# Recognition of a mixed polar and aromatic site on a HEPN protein

A site that places aromatic rings beside charged groups and exposed backbone poses a double problem: a binder must cover the nonpolar surface while giving partners to any polar groups it takes out of water. The target here, a HEPN domain-containing protein from Sulfolobales, presents such a site across helices and an adjoining loop. The binder is a nanobody. All structures and binding outcomes below come from computation, and none has been measured.

Target sequence: MSFLKDRAEEFLDNARYDLSKGYYNLTLFNVEQFIQLYAKYILYLKSGDYPKTHNILDLLKNVQLLYGDRCDIKDFINKNRDFLYVIYFSYTQGRYFGTQFSKEDAERSINVAELFRDIGRCLIT

Starting nanobody: QLQLVESGGGLVQAGGSMRLSCAASRNIAGYEVGWHRQAPGKQRELVAKILATSTNYADSVKGRFTISRDNTKNTVYLQMNSLKVEDTAVYYCAAFDVRTLEEYWGQGTQVTVSS

Computed backbone of the complex, before any changes:
Amino acid sequence: MSFLKDRAEEFLDNARYDLSKGYYNLTLFNVEQFIQLYAKYILYLKSGDYPKTHNILDLLKNVQLLYGDRCDIKDFINKNRDFLYVIYFSYTQGRYFGTQFSKEDAERSINVAELFRDIGRCLIT
Amino acid sequence: QLQLVESGGGLVQAGGSMRLSCAASRNIAGYEVGWHRQAPGKQRELVAKILATSTNYADSVKGRFTISRDNTKNTVYLQMNSLKVEDTAVYYCAAFDVRTLEEYWGQGTQVTVSS
């Protein structure tokens, strides 16, 4: 299962690169992929399995349920719930061409990803 | 069942300004909200939309119209400046739930720009 962690880190690196190039829609897409895979990775570490969903809000809820309310996971989910749906929307955006994300939203998505990565490291230690 | 109520329309002289409001019945932070317009005999067209802090405008209104939102009032605004006769239309508020992919529409408000 190191594959999930390694691929997730590659997506986060790609998101940072996309932000630097002004590719804001790709930034949010790669952030979504990071959150999805990293959540699956840390769920696998705890229980030996993970849900077969693409919905990052469902995955994050499962992380909270399995690991408990530690490392600010509950607060992270509650404070970022609506924006996490925006990130998830960017993943499905192939249906809704014409939405151009701002630099501010792309920067915020990176900050959310970095915070979740820190929370995940806390939860698994 | 999100409900949207537009207000602020009416008659205005060319070159004037007007602000439309779209009041939502609940929190709209997770919605893409937009203004569309339909002039008589024309197809409905997107005017402006907002998702989080990301805004998008039709070319015909760029620099003249500004969309904004106040999440504490569950309201989205369209500030229309330098109005032209061709801006005359019924303006509709529409909201798209990014979670469920459901779309909601208001009843519309008439904007009439006189020369």

Numbering is sequential along each chain and follows no antibody scheme. Target residues are labelled as such, and all others belong to the nanobody. Each trial is compared with the baseline, the best-ranked design up to that point.

## Trial 1: A29L + F96G

A29 in CDR1 rests against target D82, and F96 in CDR3 meets target F89 and Y96. The variant ranks worse and is set aside. Its placement on the target is uncertain. Removing a ring from among aromatic neighbours is a plausible cost, but the larger leucine may also contribute.

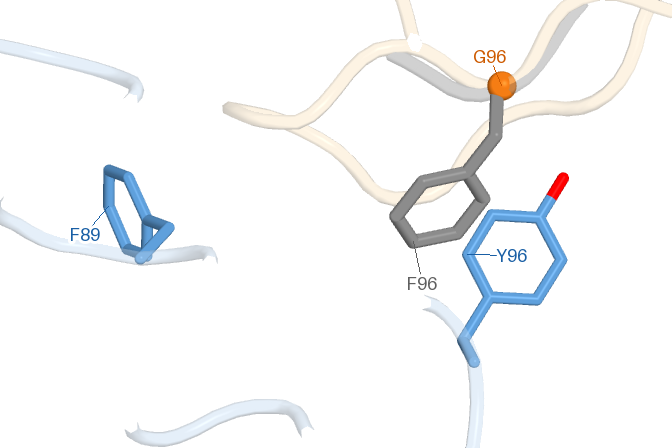
F96G beside target F89 and Y96, with the old side chain gray, the new one orange and target residues blue. The close-ups each come from a single predicted structure, whose polar contacts are dashed; the description keeps to bonds found in a majority of the models.

## Trial 2: N56E + L101R

N56 in CDR2 hydrogen-bonds to the backbone of target Q100, while L101 in CDR3 lies against target R95 and Y96. Predicted affinity is far lower, so the baseline stands. No reliable binding geometry emerges. Glutamate lacks the amide's hydrogen-bond donor, and arginine could be repelled by target R95; either might matter.

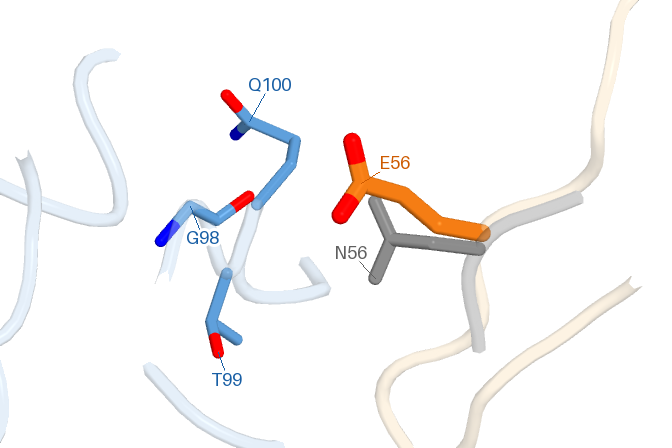
N56E with target G98, T99 and Q100.

## Trial 3: R99Q + L101Y

In CDR3, R99 contacts target Y85, and L101 contacts target R95 and Y96. Predicted binding is essentially unchanged, and neither mutation is kept. Q99 adds a hydrogen bond to target Y85, while Y101 bonds to target T92 and touches target Q93. These new bonds may only repay the cost of displacing water.

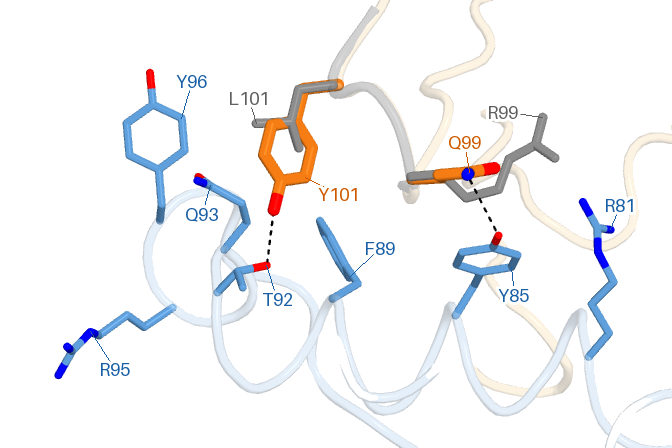
R99Q and L101Y among target Y85, T92, Q93, R95 and Y96.

## Trial 4: A29G + G30A

A29 sits against target D82, which the neighbouring G30 only grazes. The pair is predicted to improve binding and enters the baseline. The roles reverse, with A30 now making the contact. Elsewhere, N56, F96 and L101 gain contacts with target Q100, F97 and Q93, respectively. Moving the methyl group along CDR1 may let the nanobody settle differently, though neither mutation is tested alone.

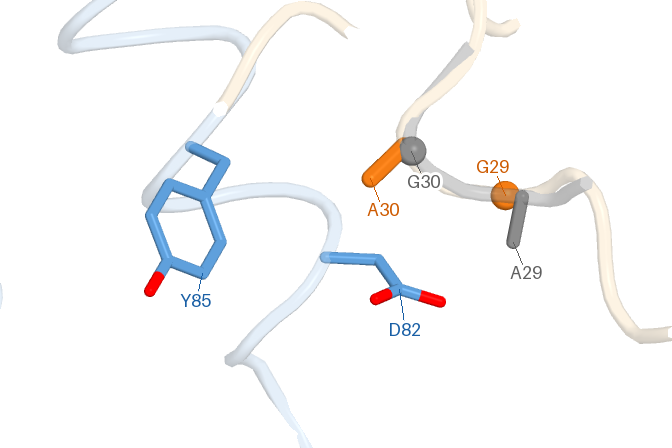
A29G and G30A near target D82 and Y85.

## Trial 5: G29D + S54K

G29 lies at the edge of contact with target D82. S54 in CDR2 touches target F101 and hydrogen-bonds to target S102 and D105. The predicted loss is large, and the baseline holds. The variant has no dependable placement. Lysine is probably too long for the serine's niche, and aspartate may be repelled by target D82.

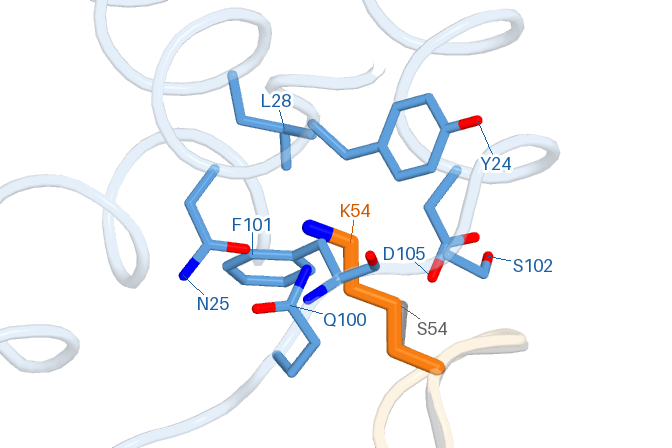
S54K laid onto the baseline pose, near target F101, S102 and D105.

## Trial 6: S54G + F96H

S54 bonds to target S102 and D105, and F96 now lies against target F89 and F97. The variant ranks far worse and is dropped. Its contacts cannot be assigned with confidence. Glycine removes a bonding hydroxyl and histidine makes an aromatic contact more polar, so both are plausible causes.

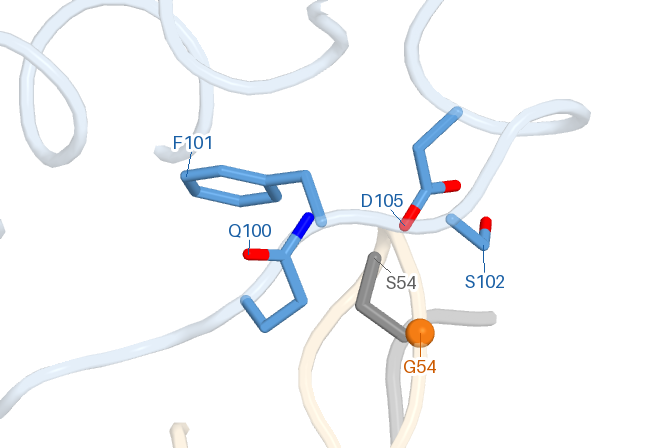
S54G laid onto the baseline pose, with target Q100, F101, S102 and D105.

## Trial 7: N56E + L101R

In the current baseline, N56 touches target Q100 and bonds to its backbone, while L101 meets target Q93. Predicted binding is reduced, and the pair is not kept. E56 only brushes target G98 and T99, R101 lies against target Y96, and L51 loses contact with target F89. The missing backbone bond is a likely contributor.

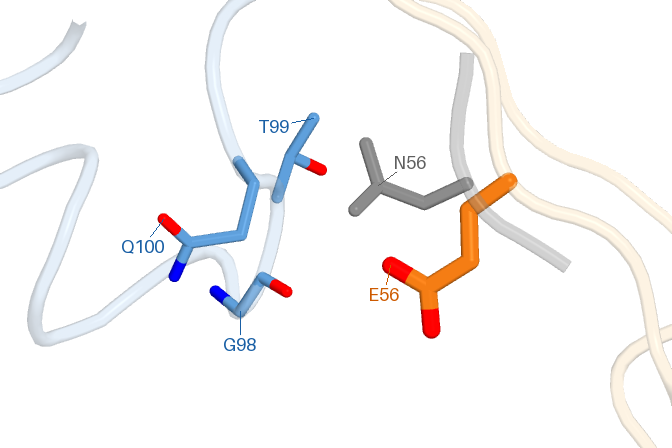
N56E beside target G98, T99 and Q100.

## Trial 8: I28T

I28 in CDR1 has no persistent contact with the target. The variant ranks about the same, leaving the baseline in place. Threonine also finds no partner, which probably explains why the change in polarity matters little.

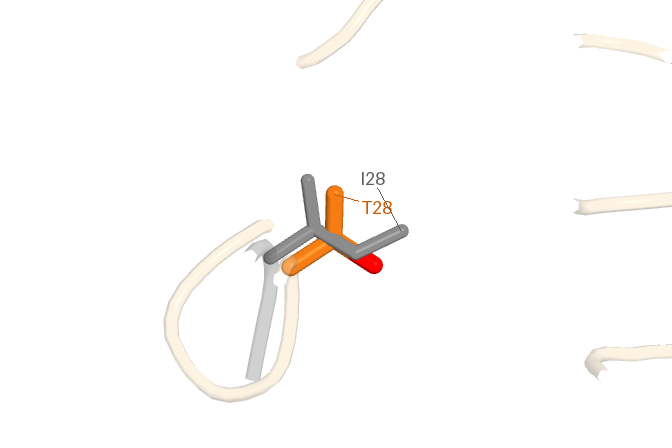
I28T, with no target residue close enough to draw.

## Trial 9: A30G + N56E

A30 touches target D82, and N56 bonds to the backbone of target Q100. The pair is predicted to impair binding severely and is discarded. No well-defined complex results. Consecutive glycines at 29 and 30 may loosen CDR1, compounding the loss of the amide at 56.

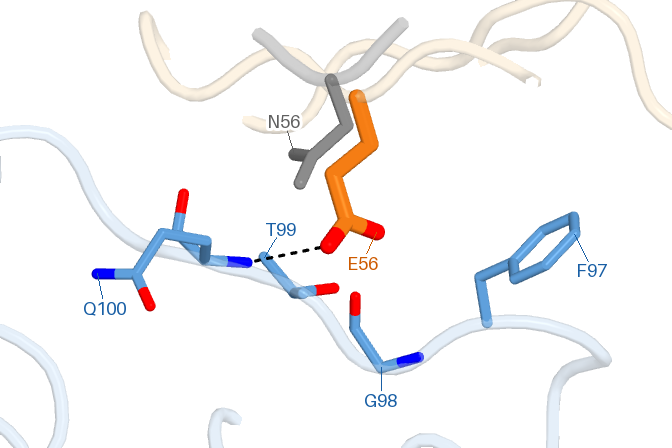
N56E with target F97, G98, T99 and Q100.

## Trial 10: T53N + N56H

T53 in CDR2 hydrogen-bonds to target S102 and D105 and touches target E104; N56 holds the backbone of target Q100. Predicted affinity is lower, so the baseline stays. N53 bonds to target S102 and D105 only through its own backbone, and H56 has no lasting contact. Lost side-chain bonds at either position could account for this.

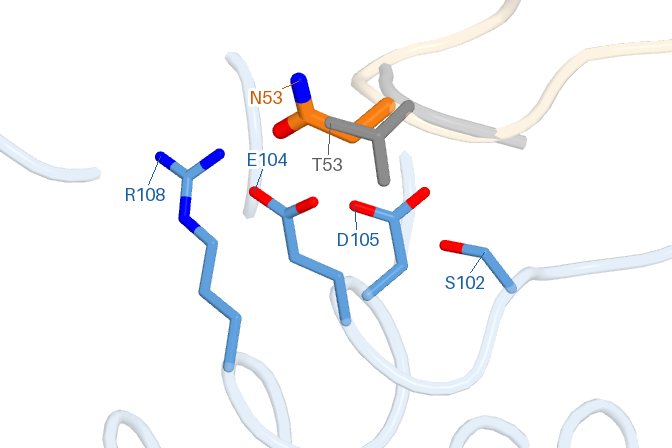
T53N among target S102, E104, D105 and R108.

## Trial 11: G29K + A52K

G29 scarcely reaches target D82, while A52 in CDR2 sits against target F83. The variant ranks far worse and is not retained. Its binding geometry is unresolved. A charge beside the target's phenyl ring may be costly to bury, although lysine at 29 could also disturb CDR1.

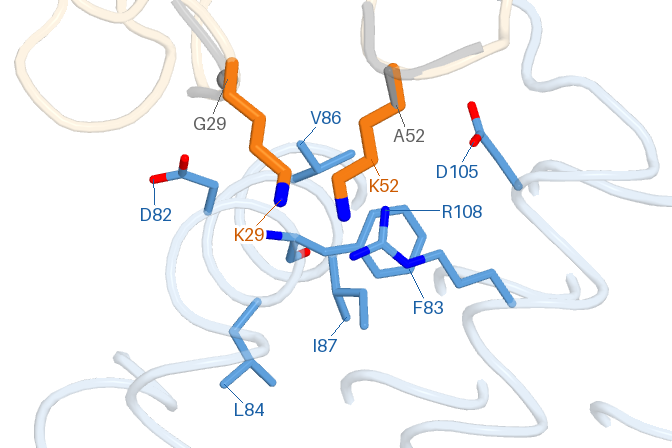
G29K and A52K laid onto the baseline pose, near target D82, F83, V86 and R108.

## Trial 12: T55I + R99H

T55 in CDR2 grazes target Q100, and R99 rests on target Y85. Predicted affinity is about the same, and the baseline is unaltered. I55 remains marginal, while H99 preserves the tyrosine contact. As trial 3 also suggests, that contact seems not to require arginine.

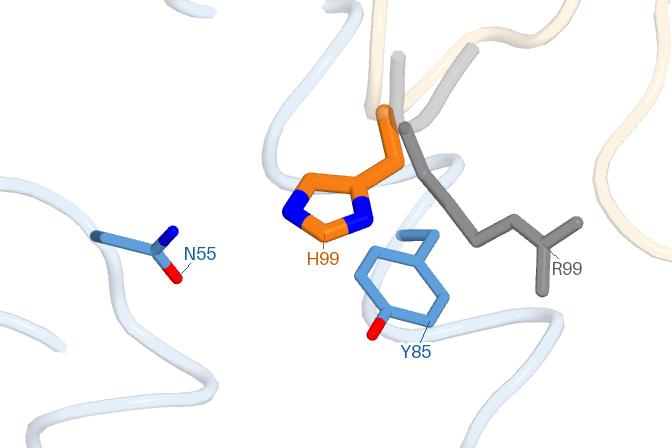
R99H with target N55 and Y85.

## Trial 13: N27K + K49V

N27 in CDR1 lightly touches target D82, and K49 in CDR2 hydrogen-bonds to the backbone of target F97. Predicted binding is greatly reduced, and both mutations are dropped. K27 has no steady partner, and V49 touches target F97 without the bond. N56 also loses its hold on target Q100, as does L101 on target Q93. K49 may help seat the target loop, though its effect is not isolated.

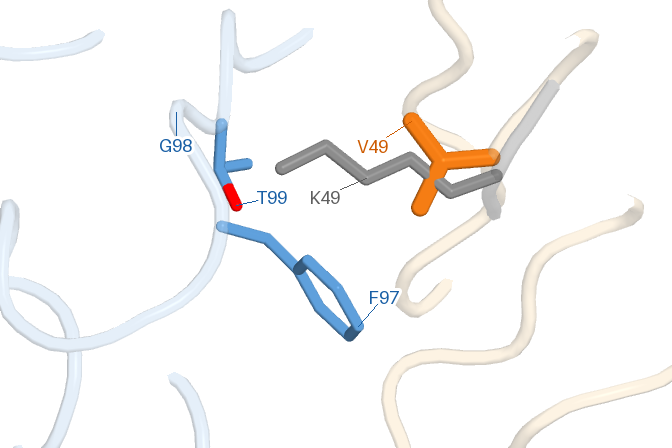
K49V beside target F97, G98 and T99.

## Trial 14: L51V

L51 in CDR2 nestles among target V86, F89 and F101. The mutation brings a predicted loss, so leucine stays. Valine still meets target V86 and F101 but no longer reaches target F89. The shorter side chain probably fills this hydrophobic patch less completely.

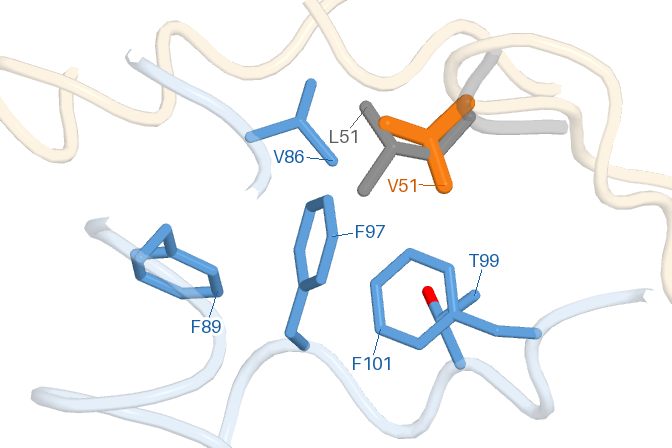
L51V among target V86, F89 and F101.

## Trial 15: I28T + T55K

I28 has no regular target partner, and T55 only skims target Q100. Predicted affinity is higher, and both mutations join the baseline. Neither new residue makes a steady contact, so contacts do not explain the gain. Since I28T alone is neutral in trial 8, T55K or the combination is implicated, perhaps through longer-range attraction to the target's acidic groups.

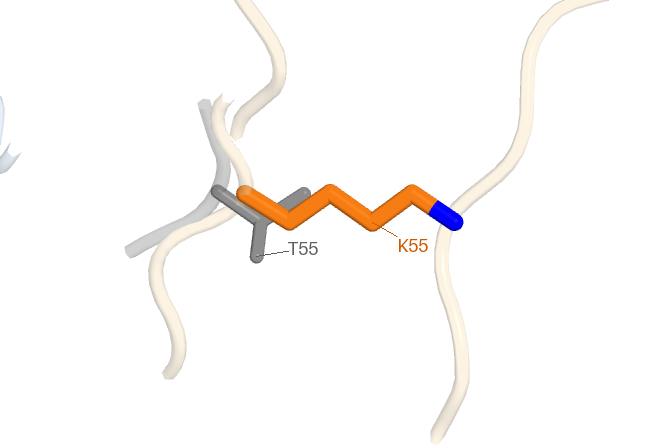
T55K, with no target residue near enough to show.

## Trial 16: T53I

T53 bonds through its hydroxyl to target S102 and D105 and lies against target E104. The variant ranks far worse, and threonine is retained. Isoleucine keeps the contact with target E104 and the bond from its own backbone to target D105, but the side-chain bonds vanish. Because both residues are β-branched, the missing hydroxyl is the likeliest cause.

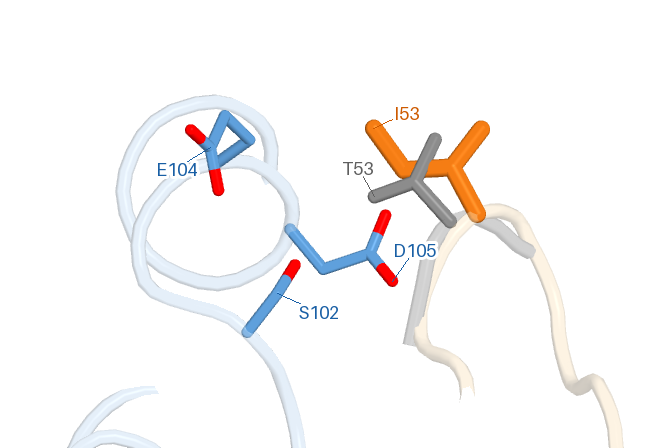
T53I with target S102, E104 and D105.

## Trial 17: A52F

The methyl group of A52 touches target F83. Predicted binding is improved, and the mutation is carried forward. F52 spans target D82, F83 and V86. The surroundings adjust: K49 gains a hydrogen bond to target T99 as E32 loses one, L51 reaches target Y96, and both L51 and F96 leave target F89. Broader nonpolar burial by the uncharged ring probably outweighs these losses.

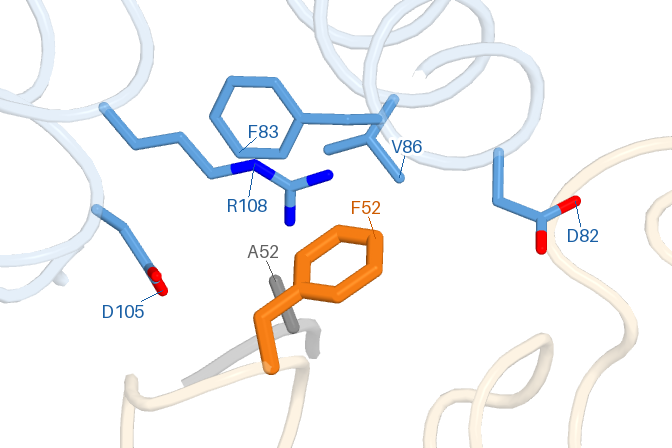
A52F beside target D82, F83 and V86.

## Trial 18: T53N + N56H

T53 bonds to target S102 and D105, while N56 now touches target T99 as well as bonding to the backbone of target Q100. A large predicted loss leaves the baseline unchanged. The N53 side chain bonds to target E104 and D105 but not target S102, and H56 merely brushes target G98. New polar contacts apparently fail to replace the original arrangement, though the two mutations cannot be separated.

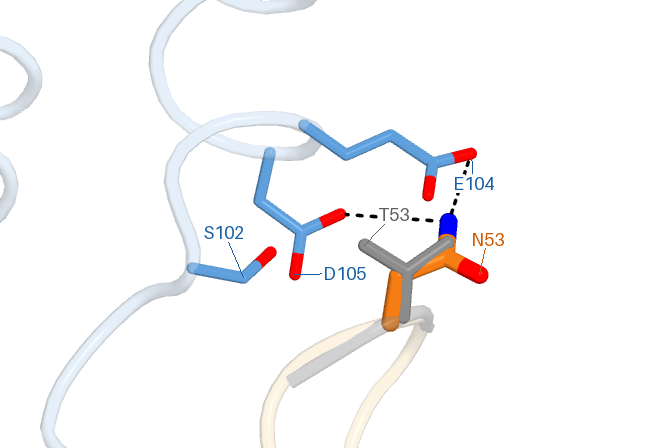
T53N beside target S102, E104 and D105.

## Trial 19: S54L

S54 lies against target F101 and bonds to target S102 and D105. Predicted affinity is far lower, so serine remains. The variant cannot be placed reliably on the target. Leucine both removes the hydroxyl and adds bulk. Together with the paired lysine and glycine variants, this suggests a niche suited to a small hydrogen-bonding residue.

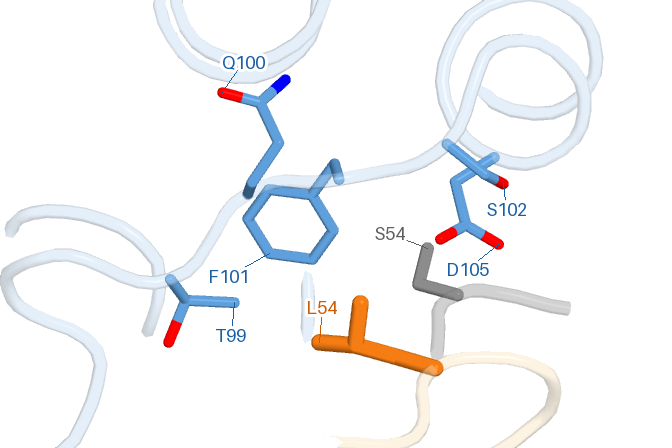
S54L laid onto the baseline pose, near target F101, S102 and D105.

## What this target wants from a binder

The best design of the series is that of trial 17. It carries I28T + A29G + G30A + A52F + T55K, ranks far better than the start, and has a confidently predicted interface.

Final nanobody: QLQLVESGGGLVQAGGSMRLSCAASRNTGAYEVGWHRQAPGKQRELVAKILFTSKNYADSVKGRFTISRDNTKNTVYLQMNSLKVEDTAVYYCAAFDVRTLEEYWGQGTQVTVSS

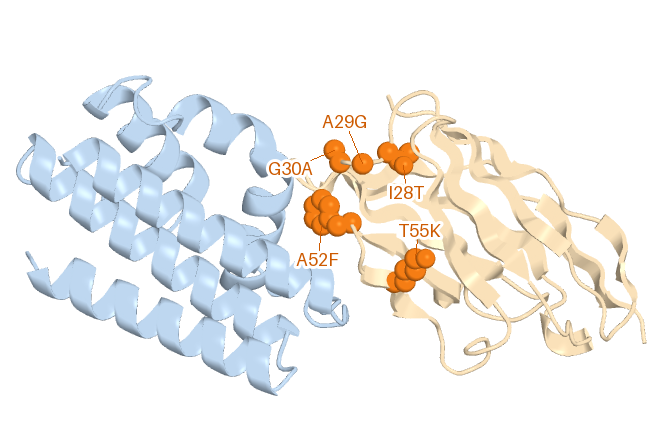
The whole final complex, with the target pale blue, the nanobody pale orange and side chains that differ from the start as orange spheres.

The predictions favor an interface carried by CDR2, with hydrophobic and polar residues side by side. Leucine at 51 and a large nonpolar ring at 52 cover the patch around target F83, V86 and F101. Small hydroxyl-bearing residues at 53 and 54 pair with target S102 and D105. Single mutations support each of these preferences.

On the less direct evidence of paired mutations, the predictions also favor K49 and N56 for hydrogen bonds to the target loop, glycine then alanine at 29 and 30, lysine at 55 and phenylalanine at 96. The rest of CDR3 supplies flanking contacts, with V98 on target D82 and V86 and L101 on target F89 and R95. R99 forms a salt bridge with target D82 in the final model, although earlier baselines tolerate its replacement.

The clearest changes to avoid are shortening L51 and exchanging the hydroxyls at 53 or 54 for hydrocarbon bulk. Variants with a charge at 29, 52, 54 or 56 also rank worse, always alongside another mutation. Overall, the predictions favor filling the nonpolar patch while leaving the adjacent hydrogen bonds intact.